The binder covers a surface of the sulfur carrier protein ThiS, from Bacillaceae, made up of strands near both ends of the chain, a helix end with its following loop, and the glycine-rich tail.

Target sequence: MQVKINGEQTEVPDSIQYVSDLTKHLGIDQKTIVVEKNAEILERENHGESVVSAGDSYEIVTFVGGG

Starting antibody Fv: VH: EVQLVESGGGLVQPGGSLRLSCAASGFTFTVFAMNWVRQAPGKGLEWVGEIEVRVEGYTTHYAESVKGRFTISRDDSKNSLYLQMNSLKTEDTAVYYCARKFQTGPGGGGDPVRENPWGQGTTVTVSS VL: DIVMTQTPLSLSVTPGQPASISCKSSQSLLDSYGDSLLNWVLQKPGQSPQRLIYEASNRFSGVPDRFSGSGSGTDFTLKISRVEAEDVGVYYCMQIYDGWTFGQGTKLEIK

The predicted pose of the binder on its target:
């Protein structure tokens, strides 16, 4: 299925069901991740239950650093 | 398989300019901050700078030794990272590597086995 | 400015014997989660750097378990329990707390 990730159309496996599956597929550090789904912040505790659908738009960032 | 391929190195005179490119494949380029690292002949590794992802406004940070002379940019539609080097000095002579941001935290964020976040390097020689 | 200091700068080891490399930072590398933002990389002769250890003590996938990292905050150690011929190269510690800074490197050779 096709989803937009950080402004680019991205093909991801149809087996992906939840945002936590998507972020794991992308190889992103789960400790420091921030996800916007369809222009809304998706709280980390909701990643495991939020469904990934074709045509979704995501903005994803991880923070590494002290501070 | 993660691959980073640098290009654009060459011989240039002091005061000259050069643009390096890094082509990325095998991972979702848009979700990773990207870095440039250099290694002068016979010397250790030196960080050059970084560029953040789109949601961070593509913010850049630089080592003091290159600030004001080097500019990092990226084109997410082409999976490409760039280093524009201006006002080059002989001490900028090095092999230049592009590097994907290191993953941290439990399980390495799902980081695939044996993926190396470093390219193979491109050589820049600044001499008269 | 975070300064990373490695010792020794050179190490010659008989195959099958252990090796130990020290790395000290000029300030704490602890993040807000209690993890030390300290990595180890290896540069084999004629190759680009390759990753070994993240957050002071965690091996990246595919790194042999004879490599182990320890330490927290400012003082860190990389150990190789039994050195093999393929372990030859230069080992760097690097901080990722504020930008990146590398130690001077430790050249490991087989004697």
């Amino acid at each position: 299925m096709q989803v937009k990730i950080n402004g680019e159309q991205t093909e991801v496996p149809d087996s992906i069901q939840y945002v936590s599956d998507l972020t794991k597929h992308l190889g992103i550090d789960q400790k420091t991740i921030v996800v916007e789904k369809n222009a809304e912040i998706l709280e980390r505790e909701n990643h495991g239950e939020s469904v990934v659908s074709a045509g979704d738009s995501y903005e994803i960032v991880t923070f590494v650093g002290g501070g | 398989e993660v691959q980073l391929v640098e290009s654009g190195g060459g011989l240039v005179q002091p005061g000259g300019s050069l643009r390096l490119s890094c082509a990325a494949s095998g991972f979702t380029f848009t979700v990773f901050a990207m870095n440039w690292v250099r290694q002068a002949p016979g010397k250790g590794l030196e960080w050059v700078g970084e560029i953040e992802v789109r949601v961070e406004g593509y913010t850049t940070h630089y080592a003091e030794s290159v600030k004001g002379r080097f500019t990092i940019s990226r084109d997410d539609s082409k999976n490409s990272l760039y280093l524009q080097m201006n006002s080059l000095k002989t001490e900028d002579t090095a092999v230049y590597y592009c590097a994907r941001k290191f993953q941290t935290g439990p399980g390495g964020g799902g980081d695939p086995v044996r993926e190396n976040p470093w390219g193979q390097g491109t050589t820049v020689t600044v001499s008269s | 400015d975070i300064v990373m200091t490695q010792t020794p700068l050179s190490l010659s080891v008989t195959p099958g014997q252990p090796a130990s490399i020290s790395c000290k930072s000029s300030q704490s590398l602890l993040d807000s989660y209690g993890d030390s933002l300290l990595n180890w990389v290896l540069q084999k002769p004629g190759q680009s750097p390759q990753r070994l250890i993240y957050e002071a003590s965690n091996r990246f996938s595919g790194v042999p378990d004879r490599f182990s990292g320890s330490g927290s905050g400012t003082d860190f150690t990389l150990k190789i329990s039994r050195v093999e011929a393929e372990d030859v190269g230069v080992y760097y510690c690097m901080q990722i707390y504020d930008g990146w800074t590398f130690g001077q490197g430790t050249k490991l050779e087989i004697k």

All structures and outcomes here are computed predictions, not measurements. Binder residues carry H: for the heavy chain or L: for the light, numbered sequentially along each; target residues have no prefix. Each design is built on and compared with the best so far, the incumbent.

What happens with H:threonine 28 to isoleucine, H:threonine 30 to isoleucine and L:tyrosine 33 to phenylalanine?

Prediction: The modelled interface deteriorates sharply. In the starting design, H:Thr28 rests against Leu26, H:Thr30 hydrogen-bonds to the Ile5 backbone, and L:Tyr33 lies against Lys31. Each swap removes a hydroxyl, but the new design cannot be placed reliably, so the cause is unclear.

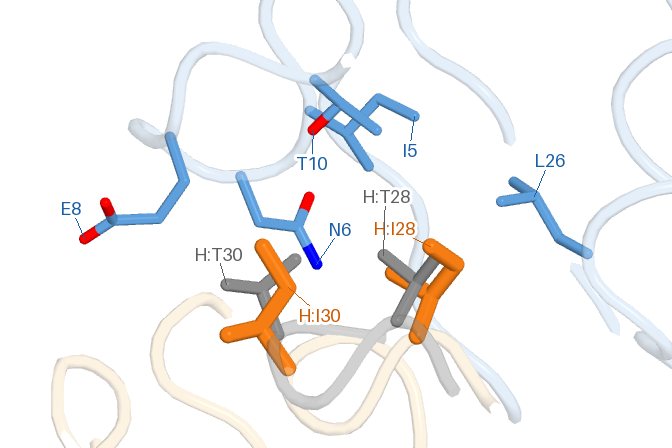
H:threonine 28 and H:threonine 30 to isoleucine, with old side chains gray, new ones orange, and target residues including Ile5 and Leu26 blue. Only one of the repeated predictions is pictured each time, with dashes for its possible hydrogen bonds; a bond that most other predictions lack is treated as absent in the text.

How do H:glutamine 103 to asparagine, L:tyrosine 33 to lysine and L:tyrosine 97 to serine fare?

Prediction: They are expected to reduce affinity greatly. H:Gln103 originally reaches Ile28 and the Asp29 backbone, while the tyrosines meet Lys31 and Gly66. No dependable pose emerges; shorter side chains and a positive charge beside Lys31 are plausible liabilities.

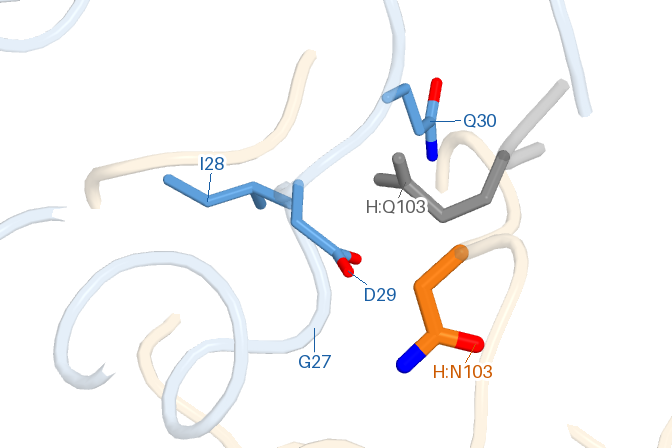
H:glutamine 103 to asparagine, with Ile28, Asp29 and Gln30.

What about H:valine 31 to leucine with H:phenylalanine 32 to tyrosine?

Prediction: The pair is predicted to impair binding severely. H:Val31 sits against Ile28, and H:Phe32 grazes Leu26 and Gly27. Larger side chains may crowd this patch, though the new pose is too uncertain to tell.

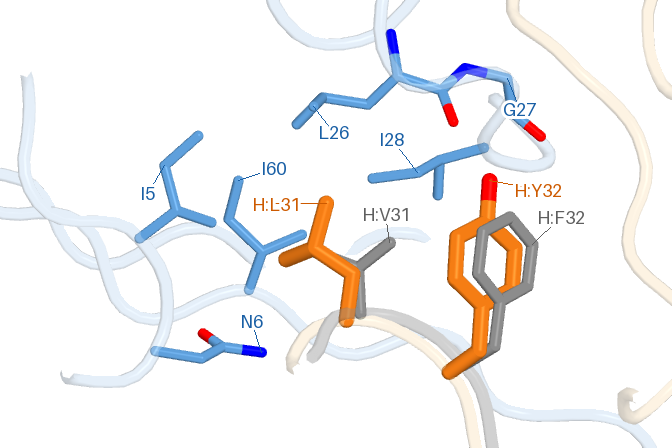
H:valine 31 to leucine and H:phenylalanine 32 to tyrosine, overlaid on the earlier pose near Leu26, Gly27 and Ile28.

What follows from H:threonine 30 to valine and H:lysine 101 to glutamate?

Prediction: The modelled interface improves, making this the incumbent. H:Val30 trades the Ile5 hydrogen bond for packing and keeps its backbone bond to Asn6. H:Glu101 loses lysine's bond to the Thr62 backbone but stays against Val64. Elsewhere, H:Phe32 meets Ile28 and H:Pro106 meets Lys31. This added packing may outweigh the lost bonds, though neither swap can take sole credit.

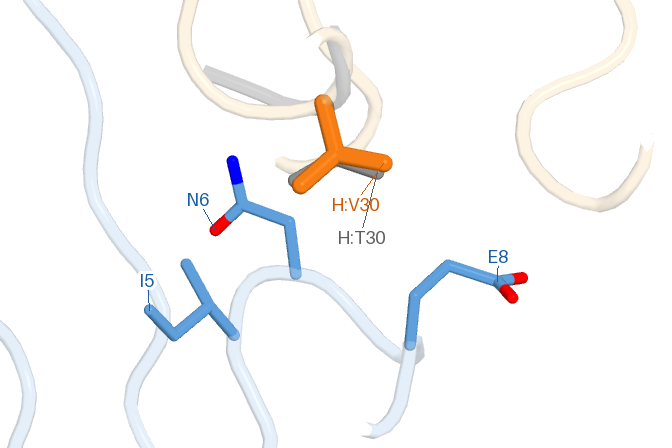
H:threonine 30 to valine, with Ile5, Asn6 and Glu8.

How does the design respond to H:threonine 28 to asparagine, L:tyrosine 33 to asparagine and L:leucine 37 to threonine?

Prediction: A large loss of affinity is expected. The incumbent's residues contact Leu26, Lys31 and Gly65, respectively. More polar replacements may weaken that packing, but there is no trustworthy pose to check.

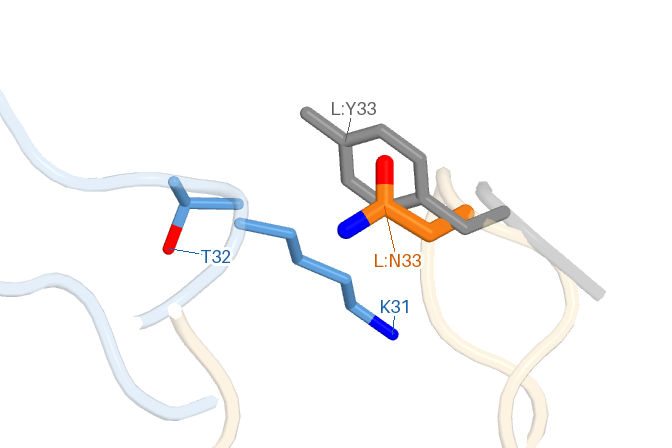
L:tyrosine 33 to asparagine, overlaid on the earlier pose beside Lys31 and Thr32.

What comes of H:glutamate 56 to valine, H:glycine 105 to tyrosine and L:leucine 37 to glutamine?

Prediction: The modelled interface deteriorates badly. H:Val56 retains Val61 but loses Phe63. H:Tyr105 lies against Asp29, whereas glycine brushed Lys31, and L:Gln37 keeps the Gly65 contact. Lost reach toward Phe63 or reduced loop flexibility could contribute.

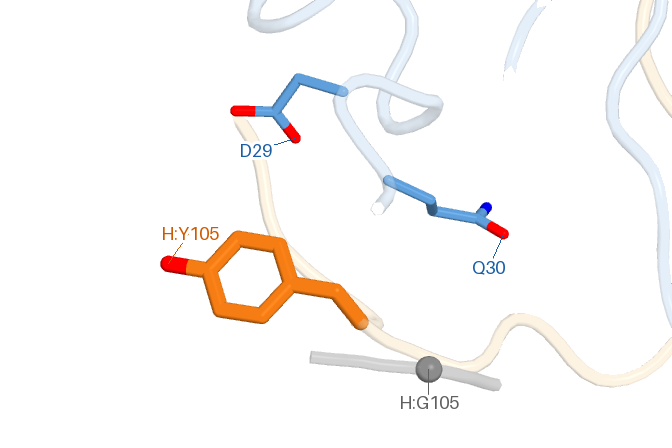
H:glycine 105 to tyrosine near Asp29 and Gln30, with the old binder overlaid on the new pose.

Where do H:valine 30 to threonine, H:valine 55 to proline and L:isoleucine 96 to threonine lead?

Prediction: Together they are expected to enhance affinity, and all are carried forward. H:Thr30 restores the Ile5 backbone bond. H:Pro55 adds Asn6 to valine's contacts with Glu59 and Val61, and its ring may steady the loop. The gain comes despite L:Thr96 loosening from Val64, and despite H:Val53, H:Glu56 and H:Pro106 losing contact with Val61, Phe63 and Lys31, respectively.

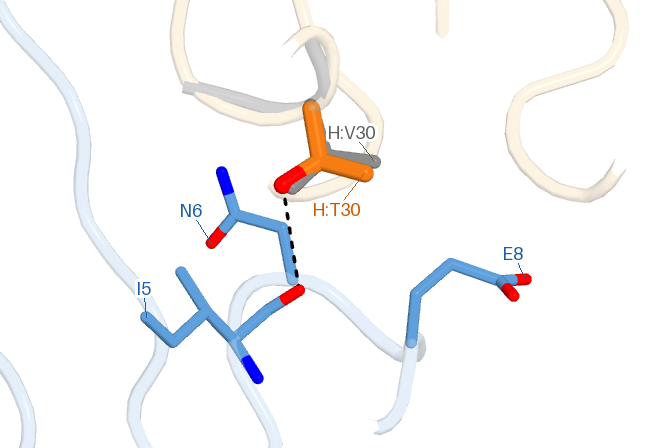
H:valine 30 to threonine, with Ile5, Asn6 and Glu8.

What is the effect of H:proline 55 to threonine and H:glycine 108 to aspartate?

Prediction: These swaps are predicted to impair binding. H:Thr55 gains a hydrogen bond to the Ile60 backbone but leaves Asn6. H:Asp108 skims Lys24 instead of Gly27 and Asp29. Although H:Val31 also gains a backbone bond to Thr62 and H:Glu56 regains Phe63, the loop shapes allowed by proline and glycine may matter more.

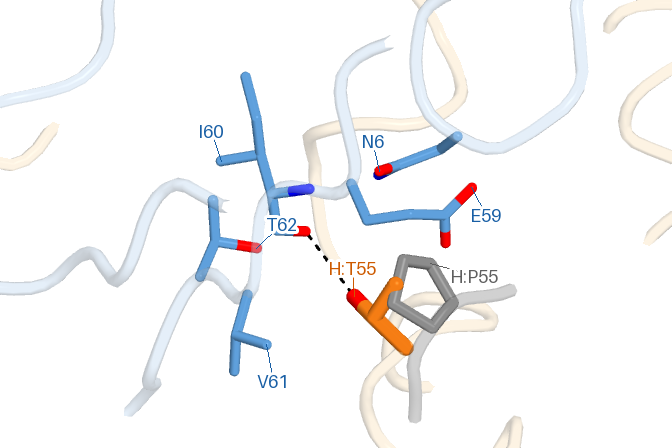
H:proline 55 to threonine, with Asn6, Glu59, Ile60 and Val61.

How do H:phenylalanine 32 to tyrosine and H:arginine 54 to tyrosine compare with the incumbent?

Prediction: The modelled interface deteriorates. H:Tyr32 keeps Ile28 and adds hydrogen bonds to the Leu26 and Gly27 backbones. H:Tyr54 still touches Asn6 but cannot replace arginine's salt bridge with Glu59, which may be the decisive cost.

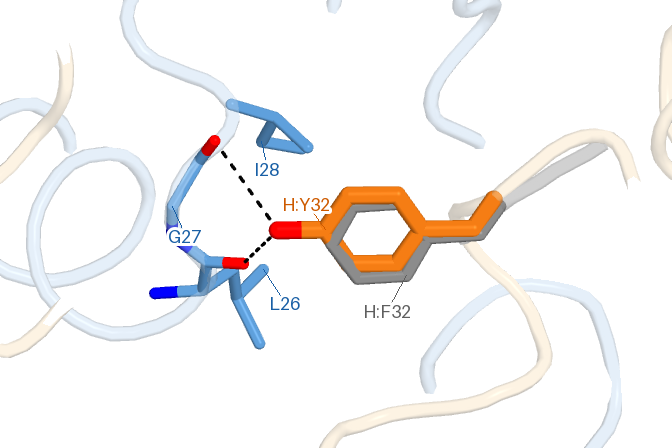
H:phenylalanine 32 to tyrosine, with Leu26, Gly27 and Ile28.

What about H:glutamate 101 to histidine and H:glutamine 103 to tyrosine?

Prediction: Expected affinity is essentially unchanged, so the incumbent stays. H:His101 meets Val64 as glutamate does. H:Tyr103 keeps Ile28, extends to Thr62 and Val64, and hydrogen-bonds to Thr62 and, through its backbone, Gln30. The contacts do not explain why this brings no gain.

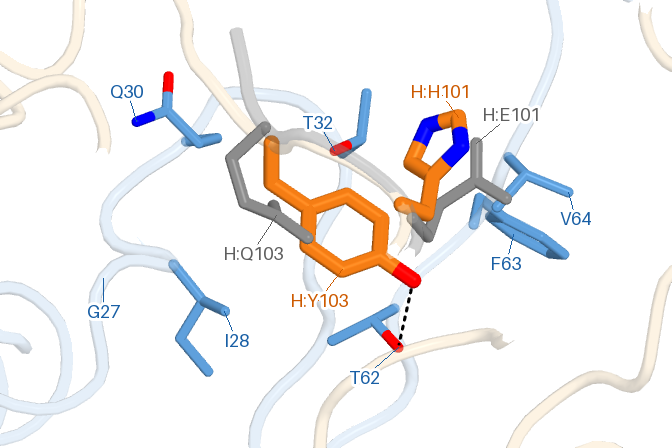
H:glutamate 101 to histidine and H:glutamine 103 to tyrosine, with Ile28, Gln30, Thr62 and Val64.

What happens with H:glutamate 56 to leucine and H:glutamate 115 to aspartate?

Prediction: The pair is predicted to improve binding, and this design becomes the incumbent. Where glutamate touches only Val61, H:Leu56 spans Val61 and Phe63, a natural match for a nonpolar side chain. Neither residue at H:115 contacts the target consistently, so leucine is the likelier contributor, although it is not tested alone.

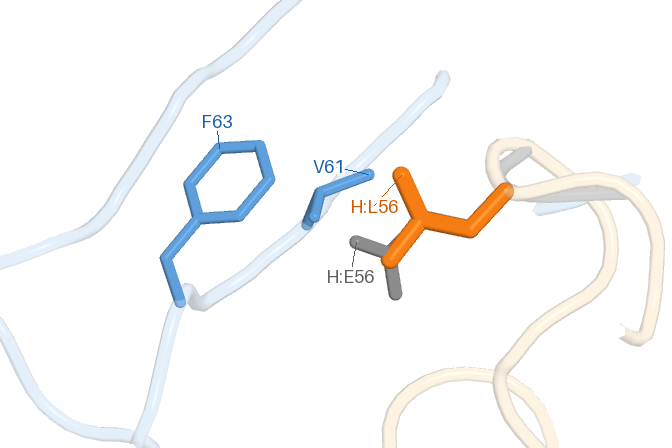
H:glutamate 56 to leucine, with Val61 and Phe63.

How do H:glutamate 101 to isoleucine, L:tyrosine 33 to glutamate and L:tyrosine 97 to asparagine fare?

Prediction: They are expected to reduce affinity. H:Ile101 preserves the Val64 contact. L:Glu33 exchanges packing against Lys31 and Thr32 for hydrogen bonds to Thr32. L:Asn97 keeps the backbone bond to Gly66 but loses the packing there, and H:Leu56 slips off Phe63. The broad aromatic surfaces seem hard to replace with smaller polar groups.

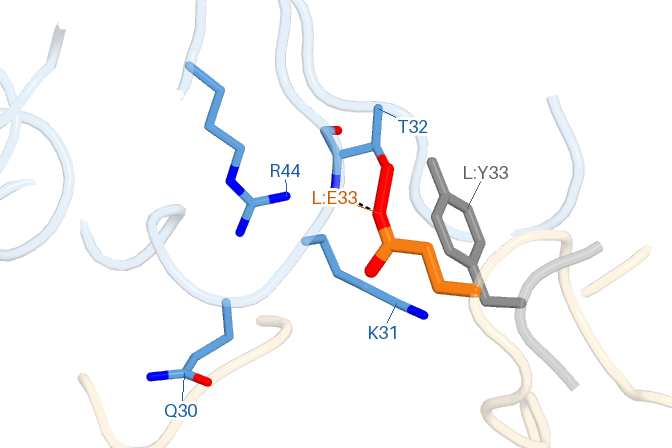
L:tyrosine 33 to glutamate, with Gln30, Lys31, Thr32 and Arg44.

What follows from H:threonine 30 to valine and L:tyrosine 97 to arginine?

Prediction: Here the modelled interface deteriorates. H:Val30 again trades the Ile5 bond for packing. L:Arg97 gives up Gly66 and merely brushes Gly65, while H:Leu56 loses Phe63. Since H:Val30 appears in an earlier improvement, suspicion falls more on the lost tyrosine.

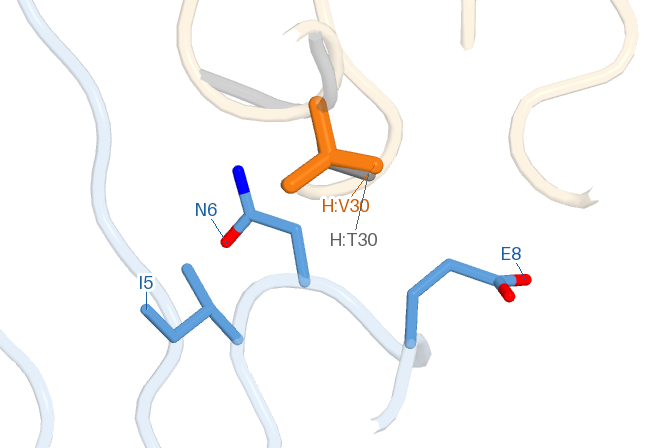
H:threonine 30 to valine, beside Ile5, Asn6 and Glu8.

What comes of H:threonine 28 to alanine and H:proline 55 to serine?

Prediction: These swaps are predicted to impair binding greatly. H:Ala28 still meets Leu26, but H:Ser55 leaves Asn6 and only grazes Glu59, Ile60 and Val61. H:Val31 also shifts from Ile28 toward Ile60 and Thr62. Losing proline's packing and rigidity is a plausible cause.

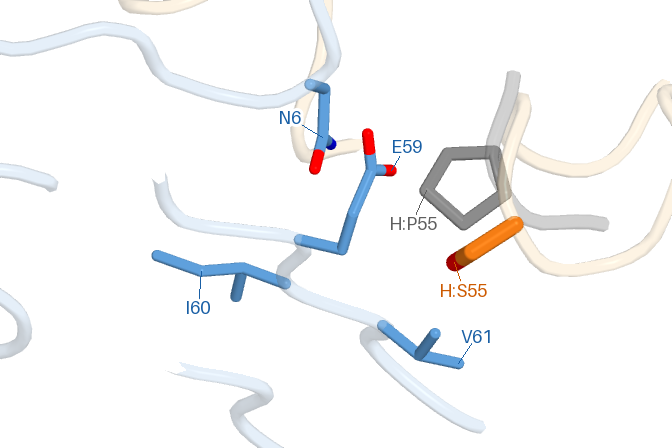
H:proline 55 to serine, with Asn6, Glu59, Ile60 and Val61.

Where do H:threonine 30 to histidine and H:glycine 105 to asparagine lead?

Prediction: Reduced affinity is expected. H:His30 keeps the bonds to Ile5 and Asn6 and adds one to Thr10, while H:Asn105 loses glycine's faint touch on Asp29. The contacts offer little explanation; the loop may need glycine's flexibility.

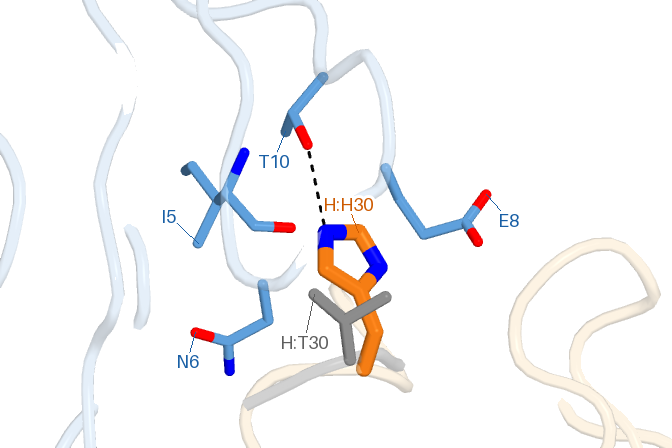
H:threonine 30 to histidine, with Ile5, Asn6, Glu8 and Thr10.

The best design overall combines H:valine 55 to proline, H:glutamate 56 to leucine, H:lysine 101 to glutamate, H:glutamate 115 to aspartate and L:isoleucine 96 to threonine. Its interface is modelled with confidence, and its predicted binding is far better than the starting design's.

Final sequence: VH: EVQLVESGGGLVQPGGSLRLSCAASGFTFTVFAMNWVRQAPGKGLEWVGEIEVRPLGYTTHYAESVKGRFTISRDDSKNSLYLQMNSLKTEDTAVYYCAREFQTGPGGGGDPVRDNPWGQGTTVTVSS VL: DIVMTQTPLSLSVTPGQPASISCKSSQSLLDSYGDSLLNWVLQKPGQSPQRLIYEASNRFSGVPDRFSGSGSGTDFTLKISRVEAEDVGVYYCMQTYDGWTFGQGTKLEIK

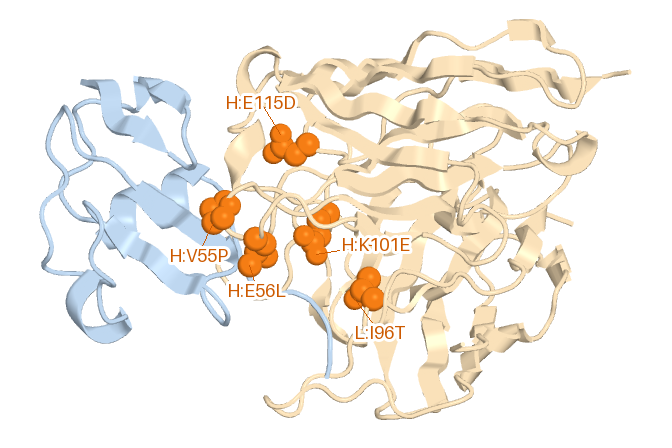
The whole final complex, with the target pale blue, the binder pale orange and side chains that differ from the start as orange spheres.

Along the strands of ThiS, the predictions favor nonpolar packing flanked by polar anchors: proline at H:55 against Asn6, Glu59 and Val61, leucine at H:56 across Val61 and Phe63, and arginine at H:54 paired with Glu59. A compact, branched threonine or valine suits H:30, beside Ile5 and Asn6.

Around Leu26 and Ile28, they favor keeping H:Thr28, H:Val31 and H:Phe32, with a side chain as long as glutamine or tyrosine at H:103. The acidic L:Asp31, L:Asp35 and L:Glu55 pair with Lys31, and tyrosines at L:33 and L:97 cover Lys31 and Gly66. H:101 reaches Val64 with varied side chains.

Designs that replace those tyrosines, H:Pro55 or the glycines at H:105 and H:108 all have poorer predicted binding, although always alongside other swaps. Above all, the predictions discourage giving up packing or a salt bridge just to add hydrogen bonds.